Designing a minibinder against a Thiothrix Bro-N domain-containing protein

The target was a Bro-N domain-containing protein from Thiothrix, and the sequence used may represent one domain of it. The binding site comprised an exposed strand edge near the N-terminus, together with neighbouring strands and loops.

Target sequence: MNYDLITFNRQPLRFTSIKGEPYVSLSDVLTIANTKRPDNLTTINSSIITEYGYNPIELISVTDAIELIKSSNKSNTKLITILESRVTH

Starting minibinder, 89 residues: MKIINVGSSPEEETMAFLAMLFEDARMAFGASKKLNEIQKIFEKLLDEYYDGKITKDEALEKMAKVIEEKGEKKLLKVLRLLREFIENQ

The predicted pose of the binder on its target:
């Protein structure tokens, strides 16, 4: 699977498209938002090609990522803005 | 992989790239305190380079020495990719 890398505050955010819909690495979102994985997420288990071969990657829709961040009790307006820009493009 | 710059400096881009490379290594070979320690050393060396305290070649030579001292030959690929990334900025 091919993905785009966006830099955020020295951290990666890895984006991809599945059937025309935007997805983002769940671990990247949780790391940047500094929050724990909530229960009952709808995610896709996929793989990403790296210099060491294929690694597993868990993907969440960008729309669900936005909702996750908004519900986390932490202000992260810049991250939400980046995620919203991926929805409109 | 396509790298998309979102209002970031060369330092921020390089730090995000480094973080991604170390995450790829952890996924391929297993997480460890040693990998985390080496990542922090590399981050400090990059901080010194972008602050103008050491040259690019000095930073890369020190990173190579850290890899040798820690016995982590798998990280030579990380170092080569990092060198290429910096040289193409």
């Amino acid at each position: 699977m091919n993905y785009d890398l966006i830099t955020f505050n020295r951290q990666p955010l890895r984006f991809t498209s599945i059937k025309g819909e935007p997805y983002v690495s769940l671990s990247d979102v949780l790391t940047i938002a500094n929050t724990k994985r909530p229960d009952n997420l709808t995610t896709i288990n996929s793989s990403i090609i790296t210099e060491y071969g294929y690694n597993p990657i868990e993907l969440i829709s960008v729309t669900d990522a936005i909702e996750l961040i908004k519900s986390s009790n932490k202000s992260n307006t810049k991250l939400i803005t980046i995620l919203e820009s991926r929805v409109t493009h | 992989m396509k790298i998309i710059n979102v209002g970031s400096s060369p330092e921020e881009e390089t730090m995000a790239f480094l973080a991604m490379l170390f995450e790829d290594a952890r996924m391929a070979f297993g997480a460890s305190k040693k990998l985390n320690e080496i990542q922090k050393i590399f981050e400090k060396l990059l901080d010194e380079y972008y602050d103008g305290k050491i040259t690019k070649d000095e930073a890369l030579e020190k990173m190579a020495k850290v890899i040798e001292e820690k016995g982590e030959k798998k990280l030579l690929k990380v170092l080569r990719l990092l060198r290429e990334f910096i040289e193409n900025q």

In the starting model, the binder's first strand paired with target Tyr3 and Leu5. Its first helix ran from target Arg10 past Pro12 to the loop carrying Thr50, Glu51 and Tyr52, which its fourth helix also reached. All structures described here, and all gains, losses and neutral effects, were computed rather than measured.

The first mutant combined K2I and L81Y. Binder Lys2 had made backbone hydrogen bonds with target Tyr3 and Leu5, while Leu81 rested against target Glu51. The pair was predicted to be strongly deleterious relative to the starting design. No reliable binding pose emerged, so contacts could not explain the loss.

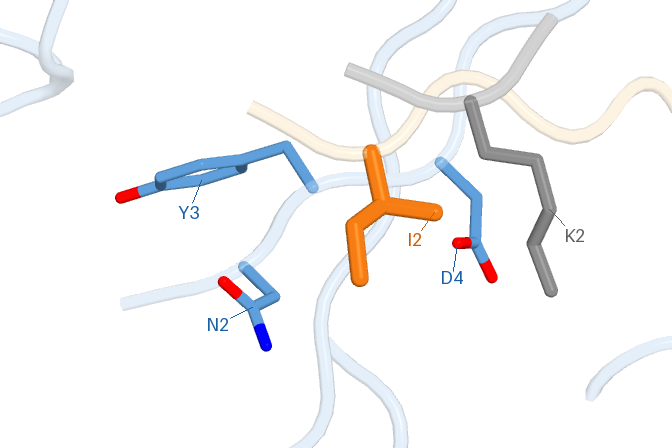
K2I beside target Asn2, Tyr3 and Asp4, with the old side chain in gray, the new one in orange and target residues in blue. Each close-up shows one of several predicted models, with close polar atoms joined by dashes; the text follows the consensus of the predictions, so the two can differ.

K2R and E13Q changed the same strand lysine and binder Glu13, which lay against target Thr7. This mutant was predicted to be strongly beneficial and became the best design so far. Arg2 kept the backbone pairing and added a salt bridge to target Asp4, whereas Gln13 only grazed Thr7. Arginine's long, charged side chain probably reinforced the paired strands, although neither substitution was tested alone.

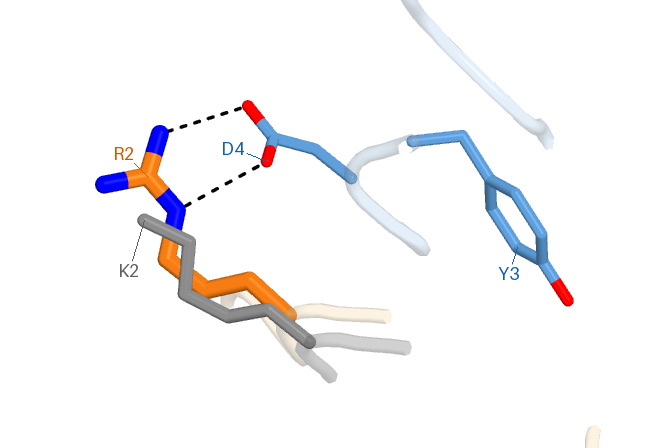
K2R with target Tyr3 and Asp4.

Next came S8T, A16I, A28M and K77A. Binder Ser8 had hydrogen-bonded to target Thr7, Ala16 nestled among target Thr7, Arg10, Gln11 and Pro12, and Ala28 and Lys77 met target Tyr52. The prediction was strongly deleterious, with no dependable placement of the binder. Isoleucine may have been too bulky for the close approach at position 16.

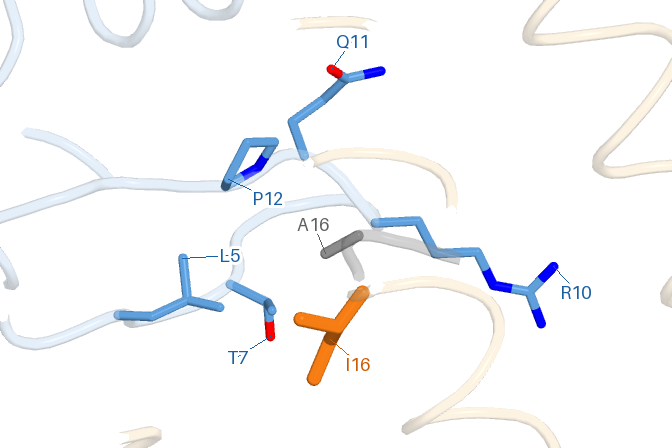
A16I among target Leu5, Thr7, Arg10, Gln11 and Pro12.

The reversions R2K and Q13E were joined by K56Q and K74E. On the target, Arg2 had bridged to Asp4, Gln13 had brushed Thr7 and Lys74 had made a backbone hydrogen bond with Tyr52; Lys56 had no steady partner. The set was predicted to be highly deleterious and left the pose uncertain. Giving up the arginine salt bridge plausibly contributed.

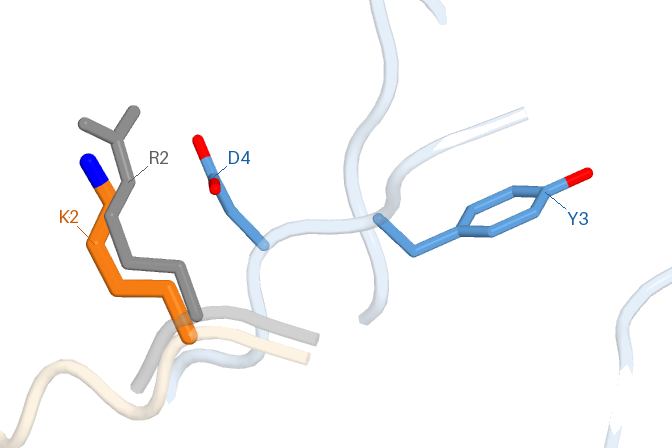
R2K next to target Tyr3 and Asp4.

Another mutant carried R2K, D24S and A25F, altering the binder's contacts with target Asp4, with Thr50 and Glu51, and with Tyr52, respectively. A large deleterious effect was predicted. Lys2 retained the strand pairing without the salt bridge, Ser24 touched only Thr50, and Phe25 stayed on Tyr52. Binder Ser8 and Lys74 also lost their hydrogen bonds to the target, so the cost may have been spread across the interface.

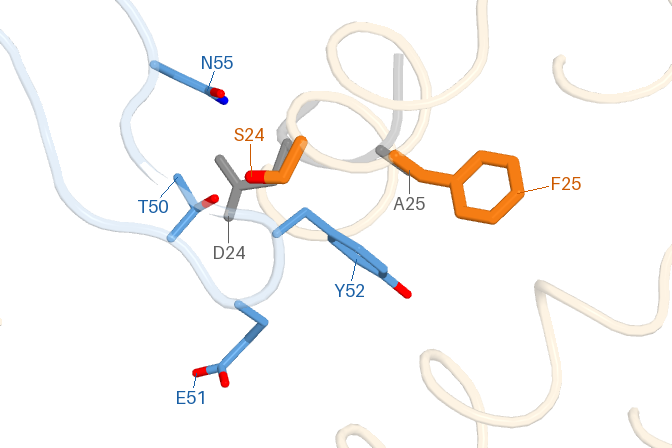
D24S and A25F with target Thr50, Glu51, Tyr52 and Asn55.

M20W and A25Y put aromatic rings on the first helix, where Met20 had contacted target Tyr3, Leu5, Pro12 and Arg14, and Ala25 target Tyr52. Together they were predicted to be strongly deleterious. Trp20 exchanged Tyr3 and Arg14 for target Glu51, and Tyr25 remained against Tyr52. Despite new hydrogen bonds to target Thr7, binder Ala16 lost its hold on target Arg10 and Pro12, suggesting that the rings shifted the helix.

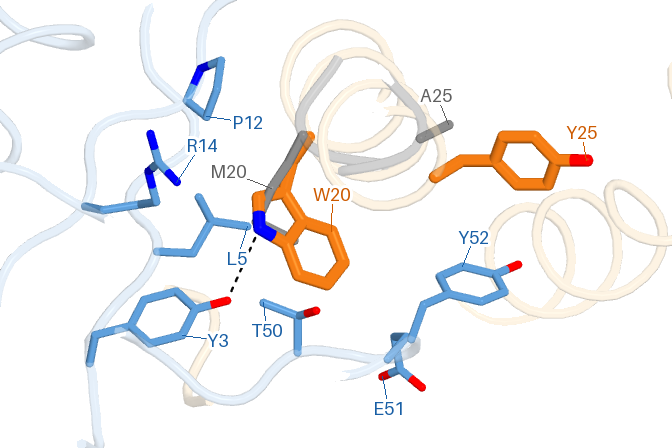
M20W and A25Y with target Tyr3, Leu5, Pro12, Arg14, Glu51 and Tyr52.

I3V, V6H, E12H and L81V were tried together. Binder Val6 and Leu81 had packed against target Ile6 and Glu51, respectively, while Ile3 skimmed target Leu5 and Glu12 skimmed target Thr7, Asn9 and Arg10. The mutant was predicted to be severely deleterious. It could not be placed with confidence, and the cause remained unresolved.

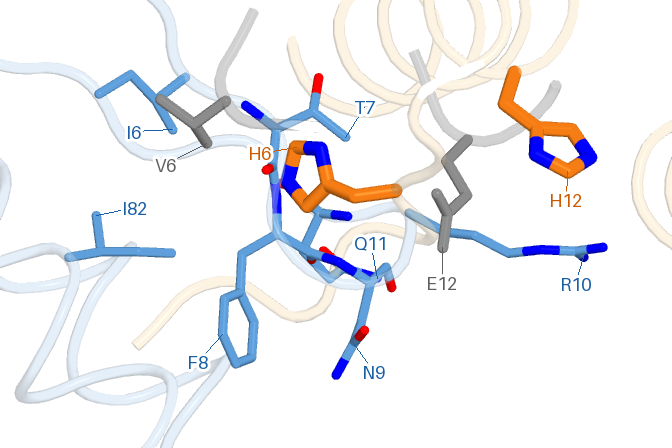
V6H and E12H laid onto the earlier design's pose, near target Ile6 through Gln11 and Ile82.

The substitutions R2K, M20N, D47L and K77F affected the salt bridges from binder Arg2 and Asp47 to target Asp4 and Arg10, the packing of Met20, and the contacts of Lys77 with target Glu51 and Tyr52. Their predicted effect was strongly deleterious, and no convincing complex formed. Disturbing the salt bridges while placing polar asparagine against nonpolar target Leu5 and Pro12 was a plausible cause.

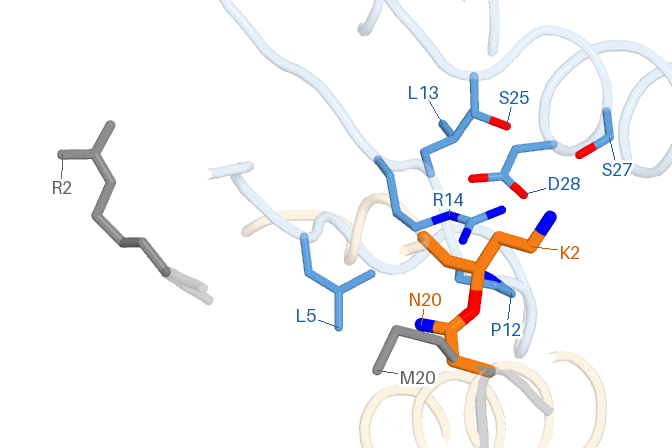
M20N and R2K superimposed on the earlier design's pose, with target residues including Leu5, Pro12, Leu13 and Arg14.

I3L and L81Y replaced binder Ile3, in marginal contact with target Leu5, and Leu81, which leaned on target Glu51. This pair was predicted to be highly deleterious and gave no trustworthy pose. Both mutants containing Tyr81 had now behaved alike, hinting that the ring fitted poorly, though each also altered the first strand.

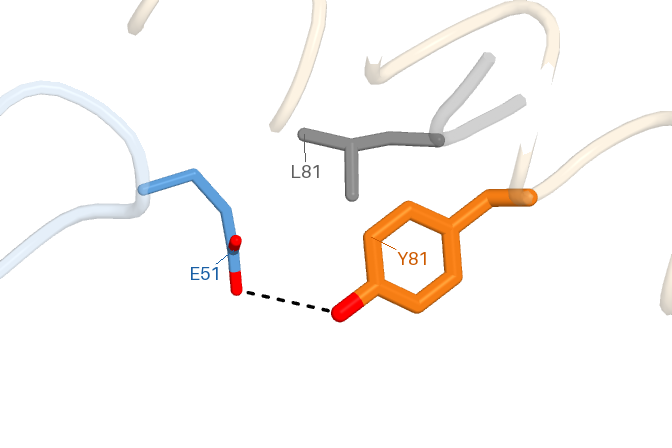
L81Y beside target Glu51.

In the mutant with I4V, S8A, Q13D and K77M, the original Ile4 had packed against target Asp4 and Ile6, Gln13 had grazed target Thr7, and Ser8 and Lys77 had hydrogen-bonded to the target backbone at Thr7 and Glu51. The combination was predicted to be strongly deleterious. Val4 kept only its backbone bond to target Leu5, Ala8 lost steady contact, and Met77 packed without a hydrogen bond. A new bond from Asp13 to Thr7 apparently could not offset these losses.

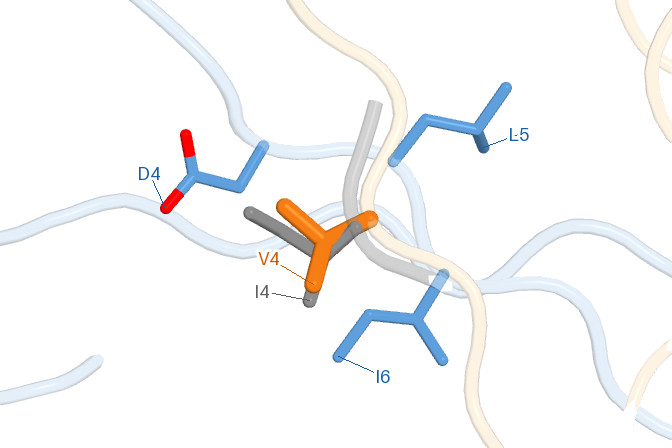
I4V opposite target Asp4, Leu5 and Ile6.

S8Q, A19V, A28M and D47Y followed. Binder Ser8 had bonded to target Thr7, Ala19 had just reached target Gln11 and Pro12, Ala28 had touched target Tyr52, and Asp47 had paired with target Arg10. The predicted outcome was highly deleterious. Val19 and Met28 added packing against target Pro12 and Gly53, but Gln8 made no hydrogen bond and Tyr47 hardly met Arg10. The lost polar interactions may have been worth more than the added surface.

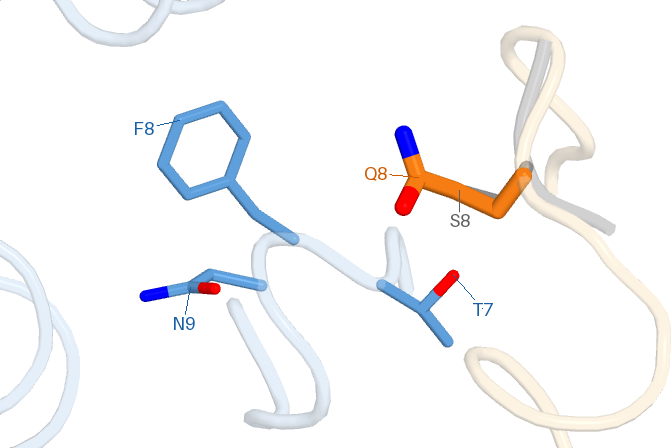
S8Q near target Thr7, Phe8 and Asn9.

A further mutant contained M1V, E12D, A16E and L81R. Binder Met1 had covered target Tyr3 and Leu5, Glu12 and Ala16 had faced the target's Arg10 loop, and Leu81 had contacted target Glu51. It was predicted to be severely deleterious, with no well-defined pose. Forcing a larger, charged residue into the space of Ala16 was one possible reason.

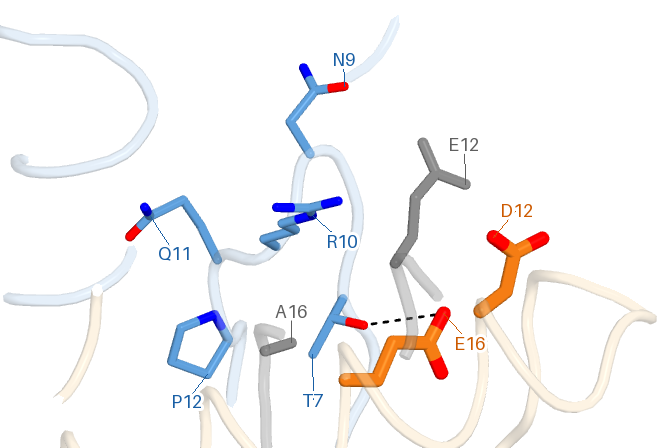
A16E and E12D with target Thr7, Asn9, Arg10, Gln11 and Pro12.

E12L, E23D, F29L and L81R changed two binder glutamates with little or no target contact, along with Phe29 on target Tyr52 and Leu81 on target Glu51. These too were predicted to be strongly deleterious. The binder's position was unreliable, leaving no contacts to interpret, though arginine at 81 had again brought no evident rescue despite the nearby acid.

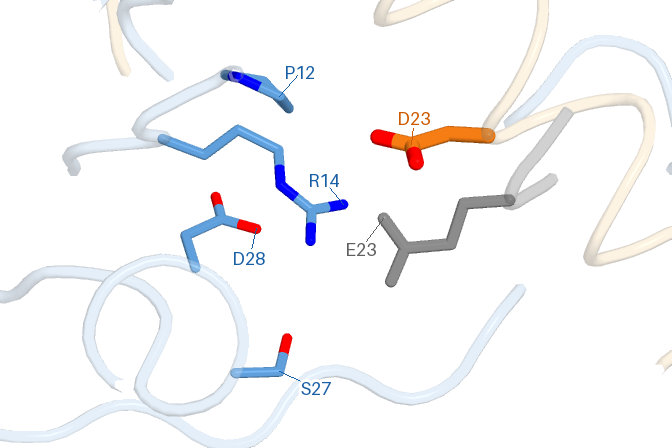
E23D laid onto the earlier design's pose, with target Pro12, Arg14, Ser27 and Asp28.

V6N, A19K and K77P were then combined. Binder Val6 had packed against target Ile6, Ala19 had lightly touched target Gln11 and Pro12, and Lys77 had engaged target Glu51 and Tyr52. Predicted to be beneficial, these substitutions joined K2R and E13Q in the best design so far. Asn6 and Lys19 hydrogen-bonded to the target backbone at Thr7 and Arg10, Pro77 packed against Glu51 and Tyr52, and binder Glu11 and Glu12 settled against Arg10. The new bonds probably outweighed both the lost Lys77 hydrogen bond and the repulsion between Lys19 and Arg10.

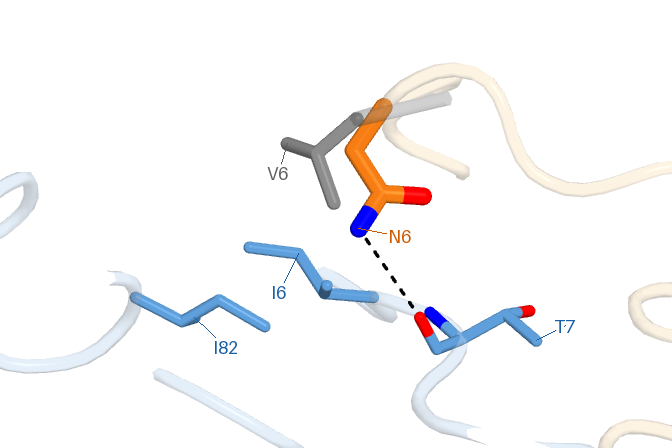
V6N with target Ile6, Thr7 and Ile82.

On that background, M15L, A16L, A25G and M27Y altered the first helix. Met15 and Ala16 had lain against the target's Arg10 loop, Ala25 had grazed target Tyr52, and Met27 had covered target Asn55 and Pro56. A strongly deleterious effect was predicted, without a credible pose. Crowding at position 16 was again a candidate, as was glycine's tendency to loosen a helix.

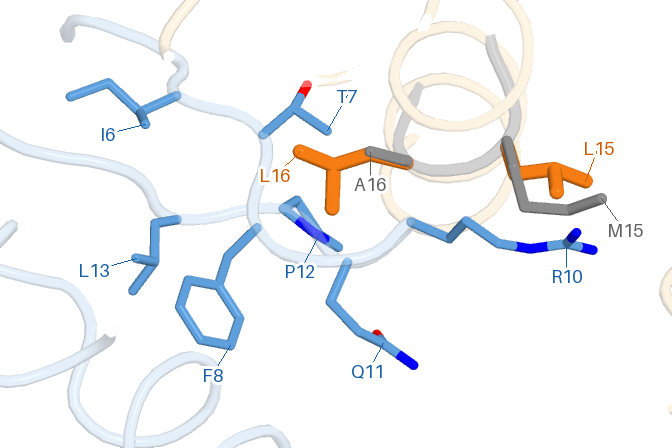
A16L and M15L overlaid on the earlier design's pose, with target residues including Thr7, Arg10, Gln11 and Pro12.

The next mutant carried S8A, E23D, D24N and R26K. Binder Ser8 had hydrogen-bonded to target Thr7 and Asp24 had sat near the like charge of target Glu51, while Glu23 and Arg26 lacked steady target contacts. It was predicted to be beneficial and became the best design so far. Asp23 formed a salt bridge with target Arg14, and Asn24 hydrogen-bonded to Glu51 while keeping its contacts with target Thr50 and Asn55. Ala8 simply packed against Thr7, and Lys26 stayed unengaged. The gain likely came from the new charge pair and from swapping a repelled carboxylate for a neutral amide.

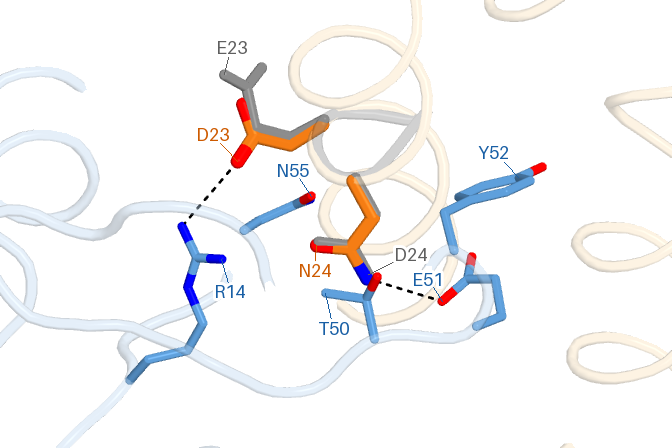
D24N and E23D with target Arg14, Thr50, Glu51, Tyr52 and Asn55.

I4H and P77G replaced binder Ile4, which touched target Asp4, Leu5 and Ile6, and Pro77, which touched target Glu51 and Tyr52. The pair was predicted to be about neutral and was not carried forward. His4 preserved the backbone bond to Leu5 and the packing against Ile6, whereas Gly77 had no steady contact. Packing from position 77 therefore seemed dispensable, unless the two effects cancelled.

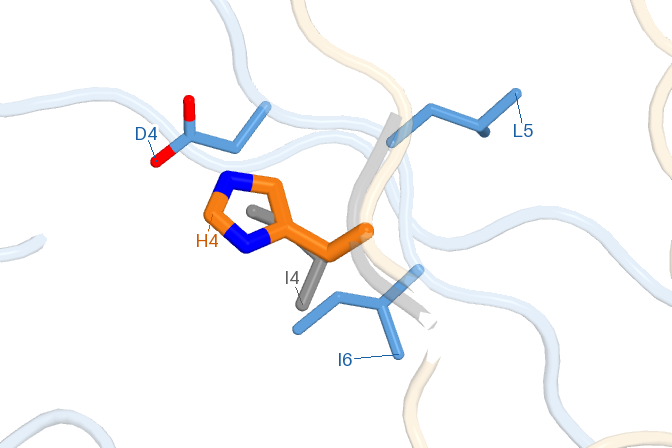
I4H opposite target Asp4, Leu5 and Ile6.

The overall best design carried K2R, V6N, S8A, E13Q, A19K, E23D, D24N, R26K and K77P. Together these were predicted to be strongly beneficial relative to the start, and the interface was modelled with confidence.

Final sequence: MRIINNGASPEEQTMAFLKMLFDNAKMAFGASKKLNEIQKIFEKLLDEYYDGKITKDEALEKMAKVIEEKGEKKLLPVLRLLREFIENQ

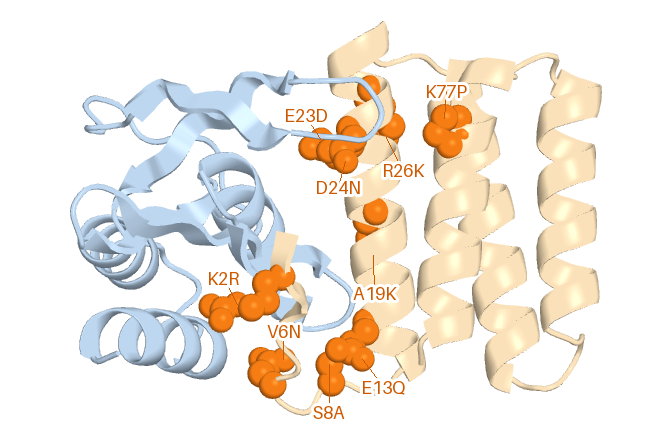
The whole final complex, with the target in pale blue, the binder in pale orange and side chains that differ from the start as orange spheres.

Because every mutant carried several substitutions, the preferences at single positions remained inferences. The predictions favored a binder strand paired with target Tyr3 and Leu5, with arginine at position 2 to reach target Asp4 and a side chain at 4 large enough to meet target Ile6. Along the first helix, they favored a small alanine at 16 and a flexible methionine at 20 over target Leu5 and Pro12. Target Arg10 was best accommodated by acidic binder residues at 11 and 47, with Met15 alongside. The preferred designs also supplied matched polar partners: Asn6 and Lys19 near the target backbone, although only the Lys19 bond persisted in the final model, Asp23 for target Arg14, and neutral Asn24 for target Glu51. Binder Ala25, Ala28 and Phe29 surrounded target Tyr52, while Met27 covered target Asn55 and Pro56 and Leu81 lay against Glu51.

The predictions disfavored combinations that enlarged binder Ala16, replaced Met20 or Leu81, put an aromatic ring at 25, or gave up the salt bridges made by Arg2 and Asp47. Overall, they favored complementary charges and hydrogen bonds around the existing packing over added bulk.